Researcher: The target is a thioredoxin domain-containing protein from Saprospira: MKYLFVCLALLFASSSWAQELKRFEEAKAKEQPILLVFSGSDWCAPCKRLHKEVLSQEAFLQLANKEFTYLYLDFPVRRKNKKLQGKEVRAENEALAEKYNPFAQFPTVVLLSAQGDVLGEIKYHHEGPDFFIEELKKLLP

The starting binder is this nanobody: QVQLVESGGGLVQAGGSLRLSCAASGFFFDIFDMYWYRQAPGKEREWVAAIGSTGVYTEYADSVKGRFTISRDNAKNTVYLQMNSLKPEDTAVYYCYVSGFGDYWGQGTQVTVSA

A model of the two together, with the target as the first chain:
């Protein structure tokens, strides 16, 4: 009876939470800050601009995945793009948006602690990659 | 700078096979979908295949389904196109492409399929 209860509890725990938030749980396990970027790759012009002007630039690339874990949380609307993303990635992105982007603003850039606590949000008004990185560094512990 | 560099093109007999590669740099490769396009002489550039950022989901143009396979290796920042059962109508310049933050194309690699 004791071992049956433990087996059932493990099955319930493994089937729902760990699988749904796979990338986020992997990010937390790295024990460094987590940068969430909520984006709309096939509809959001300011999201595309942020990516072109900052997130694809060498200054940002040098820091990402060294000083923090970068998670790109995309919300495409075209059927072909949703199909390529797949249901598992989409479900995780939606679950993270419920918690960290509840007002569905795009783009939204949120820095978290390794434990998932909000350290701050970064606003981008086309100041360039160096300004963005300075703001990001002010939030890093 | 975003760079996409295709390789693996060449001359092959009908019924033969080629494997194209596209080496990507200057962006976070593993978060974007990747695409192959082609352009035959005197024709419009046309979509061939697409692969999702994780490599799990793929789509193909009807003209290549069952003959071509797109794949990716996110550890090497590379996307592939395995082309089997090649036909003369597959003759084209093949382009690697990424979108979502601008539109970026490779230089292309020539594939020529002789009868």
């Amino acid at each position: 009876m004791k071992y049956l209860f433990v087996c059932l509890a493990l099955l319930f725990a493994s089937s729902s939470w760990a699988q749904e938030l796979k990338r986020f749980e992997e990010a937390k396990a790295k024990e460094q800050p987590i940068l969430l970027v909520f984006s709309g790759s096939d509809w959001c012009a300011p999201c595309k601009r942020l990516h072109k002007e900052v997130l694809s630039q060498e200054a940002f690339l040098q820091l990402a995945n060294k000083e923090f874990t970068y998670l790109y949380l995309d919300f495409p609307v075209r059927r072909k793009n949703k199909k390529l993303q797949g249901k598992e990635v989409r479900a995780e992105n939606e679950a993270l948006a419920e918690k960290y982007n509840p007002f569905a603003q795009f783009p939204t850039v949120v820095l978290l602690s390794a434990q998932g606590d909000v350290l701050g949000e970064i606003k981008y008004h086309h100041e360039g990659p160096d300004f963005f990185i300075e703001e990001l560094k002010k939030l890093l512990p | 700078q975003v760079q996409l560099v295709e390789s693996g093109g060449g001359l092959v007999q009908a019924g033969g096979s080629l494997r194209l590669s596209c080496a990507a740099s200057g962006f976070f490769f593993d978060i974007f979908d990747m695409y192959w396009y082609r352009q035959a002489p005197g024709k419009e550039r046309e979509w061939v295949a697409a692969i999702g950022s994780t490599g799990v989901y793929t789509e193909y143009a009807d003209s290549v389904k069952g003959r071509f396979t797109i794949s990716r290796d996110n550890a090497k920042n590379t996307v592939y196109l395995q082309m089997n059962s090649l036909k003369p109508e597959d003759t084209a310049v093949y382009y690697c492409y990424v979108s979502g933050f601008g539109d970026y194309w490779g230089q292309g690699t020539q594939v020529t399929v002789s009868a």

How does it sit?

Modeller: Every structure and binding outcome here is computed; none is measured. Numbering runs sequentially along each chain, without an antibody scheme.

In the binder's CDR1 loop, F28 rests against target F60, L61, A64 and Y70, I31 against Y70 and Y72, and F32 against H51 and Y72. Binder D33, Y35, A50, Y57 and E59 surround target L84, with E59 forming a salt bridge to target K83. In CDR3, F101 meets target H51 and S56.

Researcher: Does G26R+F28Y damage binding?

Modeller: It does; predicted binding suffers badly. In the parent, meaning the best design so far, binder G26 grazes target S56 and L61, while F28 occupies a largely hydrophobic patch. The swaps add a long charged side chain and a hydroxyl. The design cannot be placed reliably, and either could be responsible.

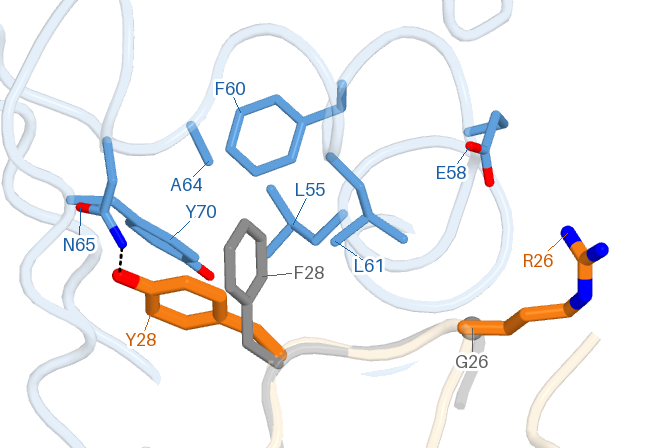
G26R+F28Y, with old side chains gray, new ones orange, and target residues including F60, L61 and Y70 blue. Here and below, any dashes link polar atoms that lie close in one sampled model; the text goes by what most predictions agree on, which may be fewer bonds.

Researcher: Is F28Y+F101H expected to keep, gain or lose binding?

Modeller: Likely to lose a great deal. The hydroxyl returns at binder position 28, and a smaller, more polar ring replaces the phenylalanine against target H51 and S56. No dependable arrangement emerges. Suspicion falls on the shared tyrosine, though it is not isolated.

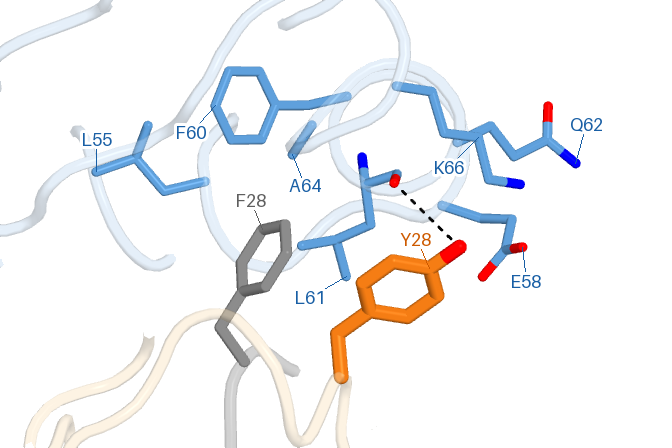
F28Y beside target L55, F60, L61 and A64.

Researcher: Is the binder improved by F32L+G52S?

Modeller: It appears not; modelled binding worsens sharply. Leucine removes the ring against target H51 and Y72, and serine adds a side chain where CDR2 skims target L84. With the binder's placement uncertain, the contacts cannot explain the loss.

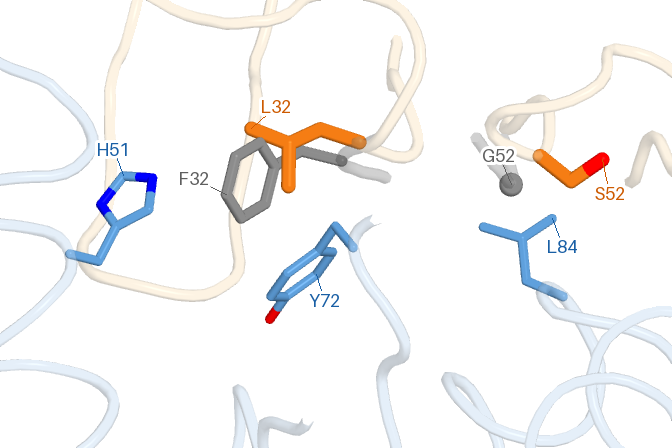
F32L+G52S with target H51, Y72 and L84.

Researcher: Where does F27I+F28Y land relative to the parent?

Modeller: Far below it in the predictions, without a trustworthy pose. Binder F27 only brushes target L61 in the parent, so the likelier cause is tyrosine's hydroxyl being poorly accommodated in F28's hydrophobic patch.

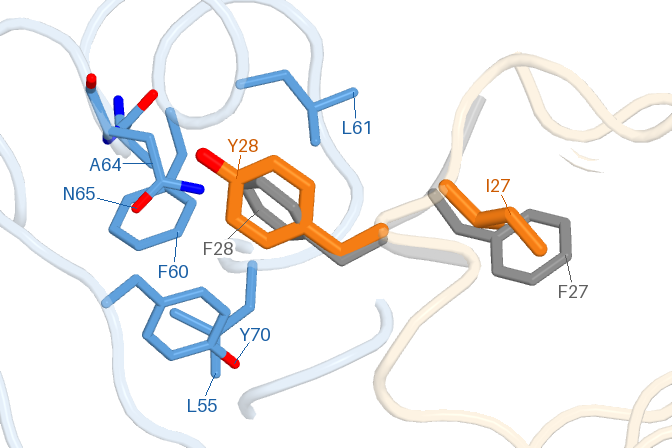
F27I+F28Y laid onto the parent's pose, near target F60, L61 and Y70.

Researcher: Assess whether F32E+Y35R damages binding.

Modeller: It doesn't; predicted binding improves. In CDR1, E32 trades phenylalanine's packing against target H51 and Y72 for a hydrogen bond to H51. Binder R35 hydrogen-bonds to target N81 as tyrosine does, but gives up target L84. A carboxylate plausibly suits the histidine, and arginine offers flexible donors to the asparagine. Neither swap can be credited alone, and both carry forward into the new parent.

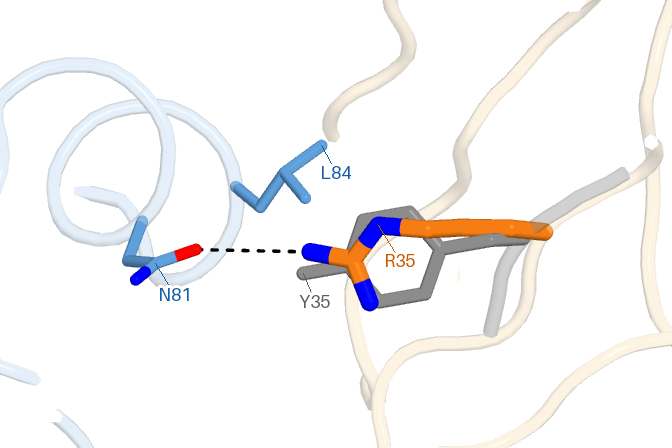
Y35R beside target N81 and L84.

Researcher: Should adding I31F+S99E keep, gain or lose binding?

Modeller: Likely to gain, by the predictions. Binder F31 retains isoleucine's contacts with target Y70 and Y72 and adds L71, suggesting that a flat ring covers this strand better. In CDR3, E99 just reaches target H51, whereas serine has no lasting contact. Binder G100 also gains a backbone hydrogen bond to H51, while binder Y57 loses its hydrogen bond to target E88. The swaps' contributions cannot be separated, and this design becomes the parent.

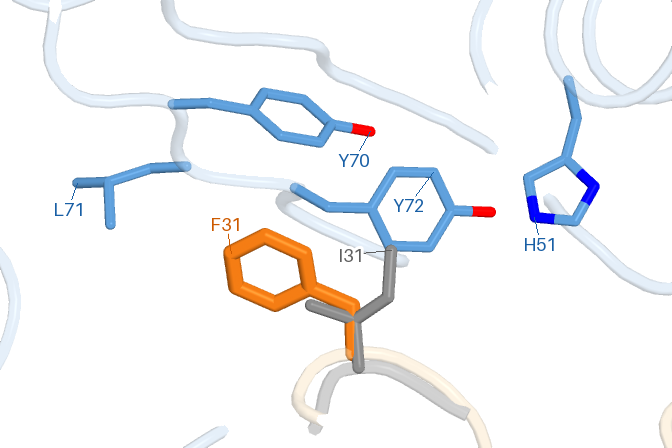
I31F with target H51, Y70, L71 and Y72.

Researcher: Is that parent improved by F31N+E59F?

Modeller: It appears not; computed binding falls steeply, and no reliable complex forms. Asparagine puts a small polar group where a ring covers target Y70 to Y72, and phenylalanine removes the CDR2 charge that pairs with target K83. Either loss could matter.

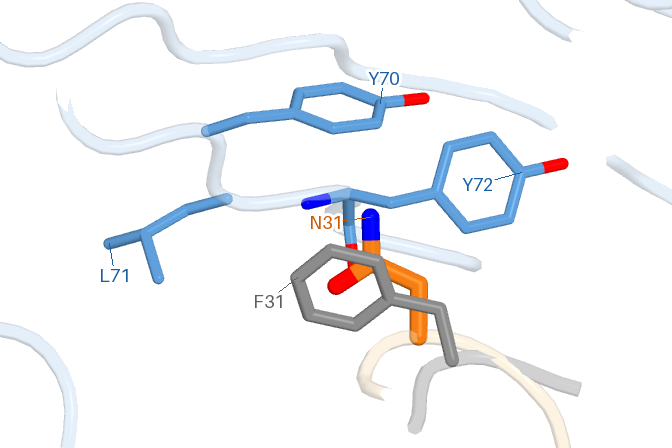
F31N beside target Y70, L71 and Y72.

Researcher: Where does F31L+E32S land?

Modeller: Far below the parent in predicted binding. Of the target strand, binder L31 holds only Y70, and S32 loses the hydrogen bond to target H51. Binder F28 also slips from target F60, although Y57 regains its bond to target E88. The shorter side chains seem to loosen CDR1 as a whole.

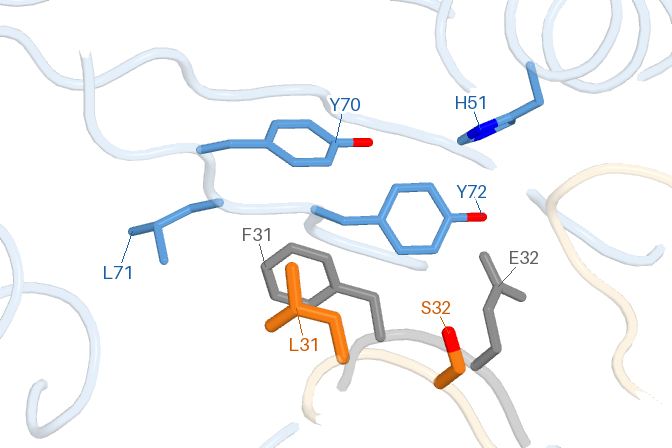
F31L+E32S with target H51, Y70, L71 and Y72.

Researcher: Does F28M+G102P damage binding?

Modeller: It does; modelled binding suffers heavily. Binder M28 keeps target L61 and Y70 but loses F60 and A64, so a flexible chain may fill the patch less well than a ring. In CDR3, proline loses glycine's faint contact with target K52 and could also constrain the loop.

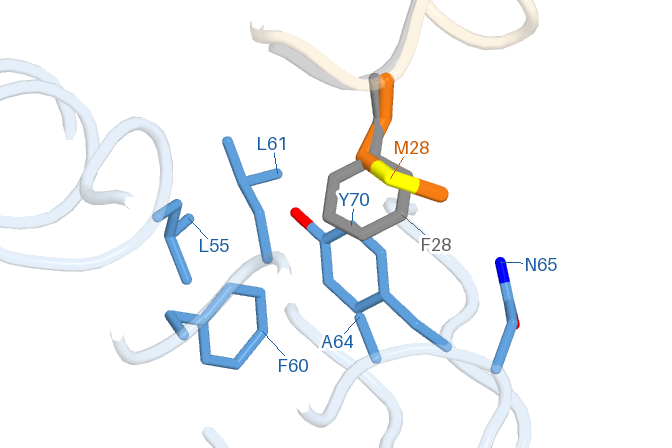
F28M near target F60, L61, A64 and Y70.

Researcher: Is F27E+F28L expected to keep, gain or lose binding?

Modeller: Likely to lose a lot. Glutamate brings a charge near hydrophobic target L61, and leucine removes the ring at binder position 28. Both might fit poorly, but the pose is too uncertain to show new contacts.

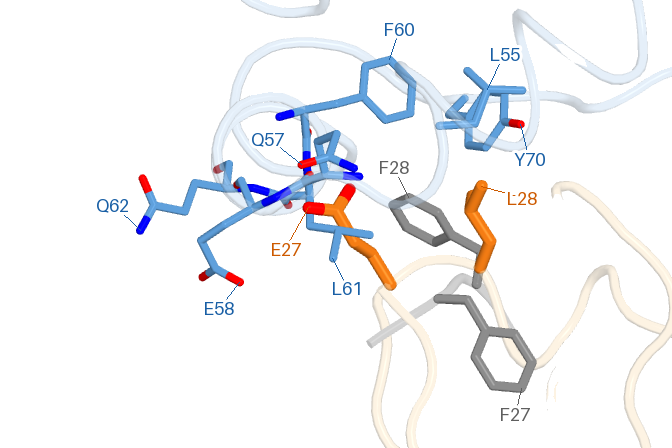
F27E+F28L laid onto the parent's pose, near target E58, F60, L61 and Y70.

Researcher: Is the binder improved by F28T+R35Y?

Modeller: It appears not; predicted binding is much worse, with no settled placement. Threonine is small and polar for the patch around target F60. Binder position 35 returns to tyrosine, which bonds to target N81 in the starting design, so F28T is the stronger suspect.

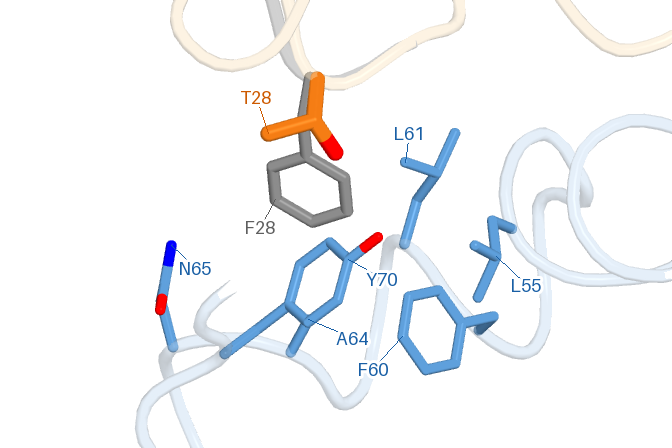
F28T laid onto the parent's pose, beside target F60, L61, A64 and Y70.

Researcher: Where does G52R+Y57H land against the parent?

Modeller: Far below it, as computed. In CDR2, arginine may crowd the spot where glycine lightly meets target L84, while histidine shrinks the ring lying along target L84, Q85 and G86. Without a credible pose, both explanations remain tentative.

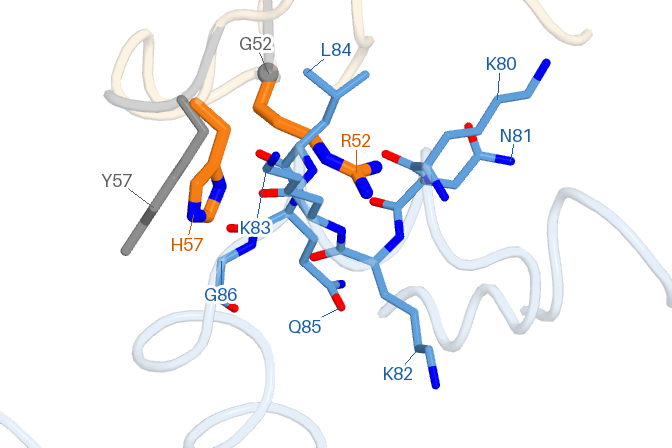
G52R+Y57H laid onto the parent's pose, near target K83, L84, Q85 and G86.

Researcher: Assess whether F28I+F101Y damages binding.

Modeller: It does; expected binding suffers greatly. Binder I28, like methionine, keeps target L61 and Y70 but misses F60 and A64. Binder Y101 still lies against target H51 and S56 and adds a hydrogen bond to H51, though binder G100 loses its own. Binder Y57 bonds to target E88 again. The new bonds apparently cannot offset the losses.

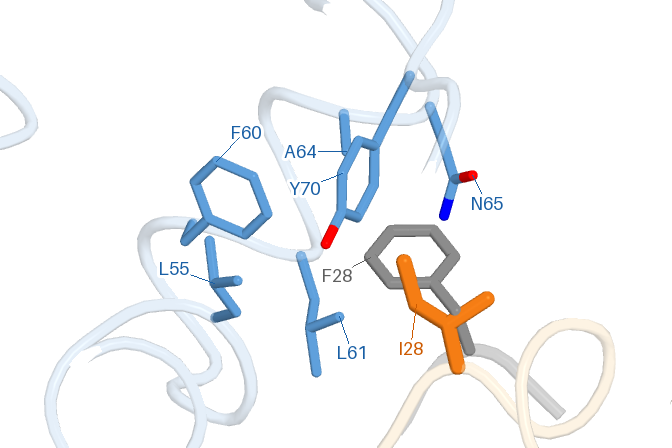
F28I with target F60, L61, A64 and Y70.

Researcher: Should F31L+Y57H keep, gain or lose binding?

Modeller: A large loss is predicted. Binder L31 again holds target Y70 without L71 or Y72, and binder H57 keeps target L84 and G86 but drops Q85. Thinner packing in two separate regions probably accounts for it.

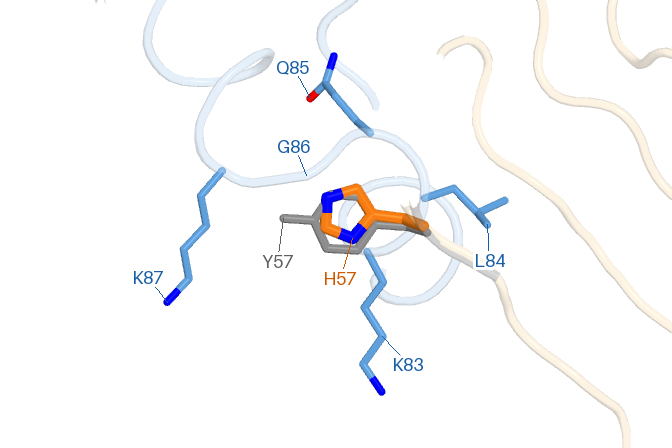
Y57H beside target L84, Q85 and G86.

Researcher: Is the binder improved by F31W+F101L?

Modeller: It appears not; modelled binding worsens. Binder W31 keeps target Y70, L71 and Y72, reaches R23 and hydrogen-bonds to Y70's backbone. Binder E99 gains a salt bridge to target R78, while L101 retains target H51 but loses S56. The contacts do not readily explain the decline; losing the CDR3 ring or accommodating tryptophan may cost more than the additions return.

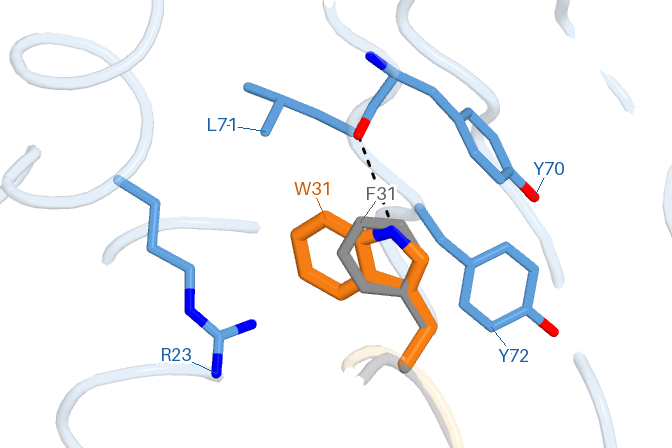
F31W with target R23, Y70, L71 and Y72.

Researcher: Which design is best overall?

Modeller: The one carrying I31F+F32E+Y35R+S99E, predicted to be far better than the start, with a confidently modelled interface: QVQLVESGGGLVQAGGSLRLSCAASGFFFDFEDMRWYRQAPGKEREWVAAIGSTGVYTEYADSVKGRFTISRDNAKNTVYLQMNSLKPEDTAVYYCYVEGFGDYWGQGTQVTVSA

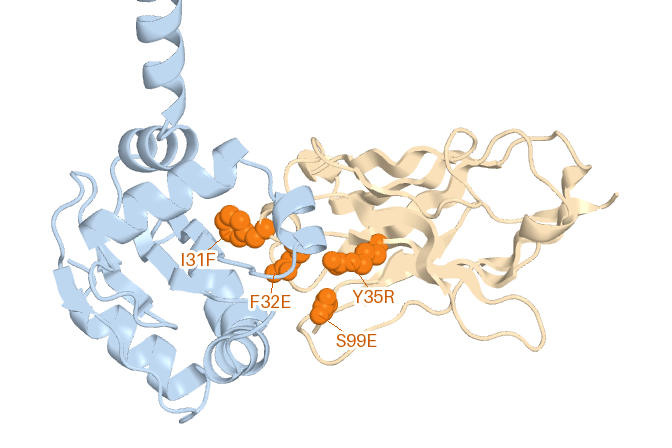
The final complex, with the target pale blue, the binder pale orange and the I31F+F32E+Y35R+S99E side chains as orange spheres.

Researcher: What does this target want from a binder?

Modeller: The predictions favor phenylalanine at binder position 28, against target F60, L61, A64 and Y70, and another at 31, along target Y70 to Y72. Around target H51, they favor a hydrogen-bonding glutamate at binder position 32, supported by G100's backbone and F101's ring. Around target L84, they favor keeping binder D33, A50 and aromatic Y57, with the donor R35 for target N81 and acidic E59 for target K83.

Swaps always come in pairs here, so individual preferences are inferences. The clearest warning is against replacing binder F28, since designs with tyrosine, methionine, leucine, threonine or isoleucine there all fare far worse. The predictions also discourage shrinking the rings at binder positions 31, 57 and 101, adding a side chain at G52, and assuming that extra hydrogen bonds will make up for lost packing in the hydrophobic patch.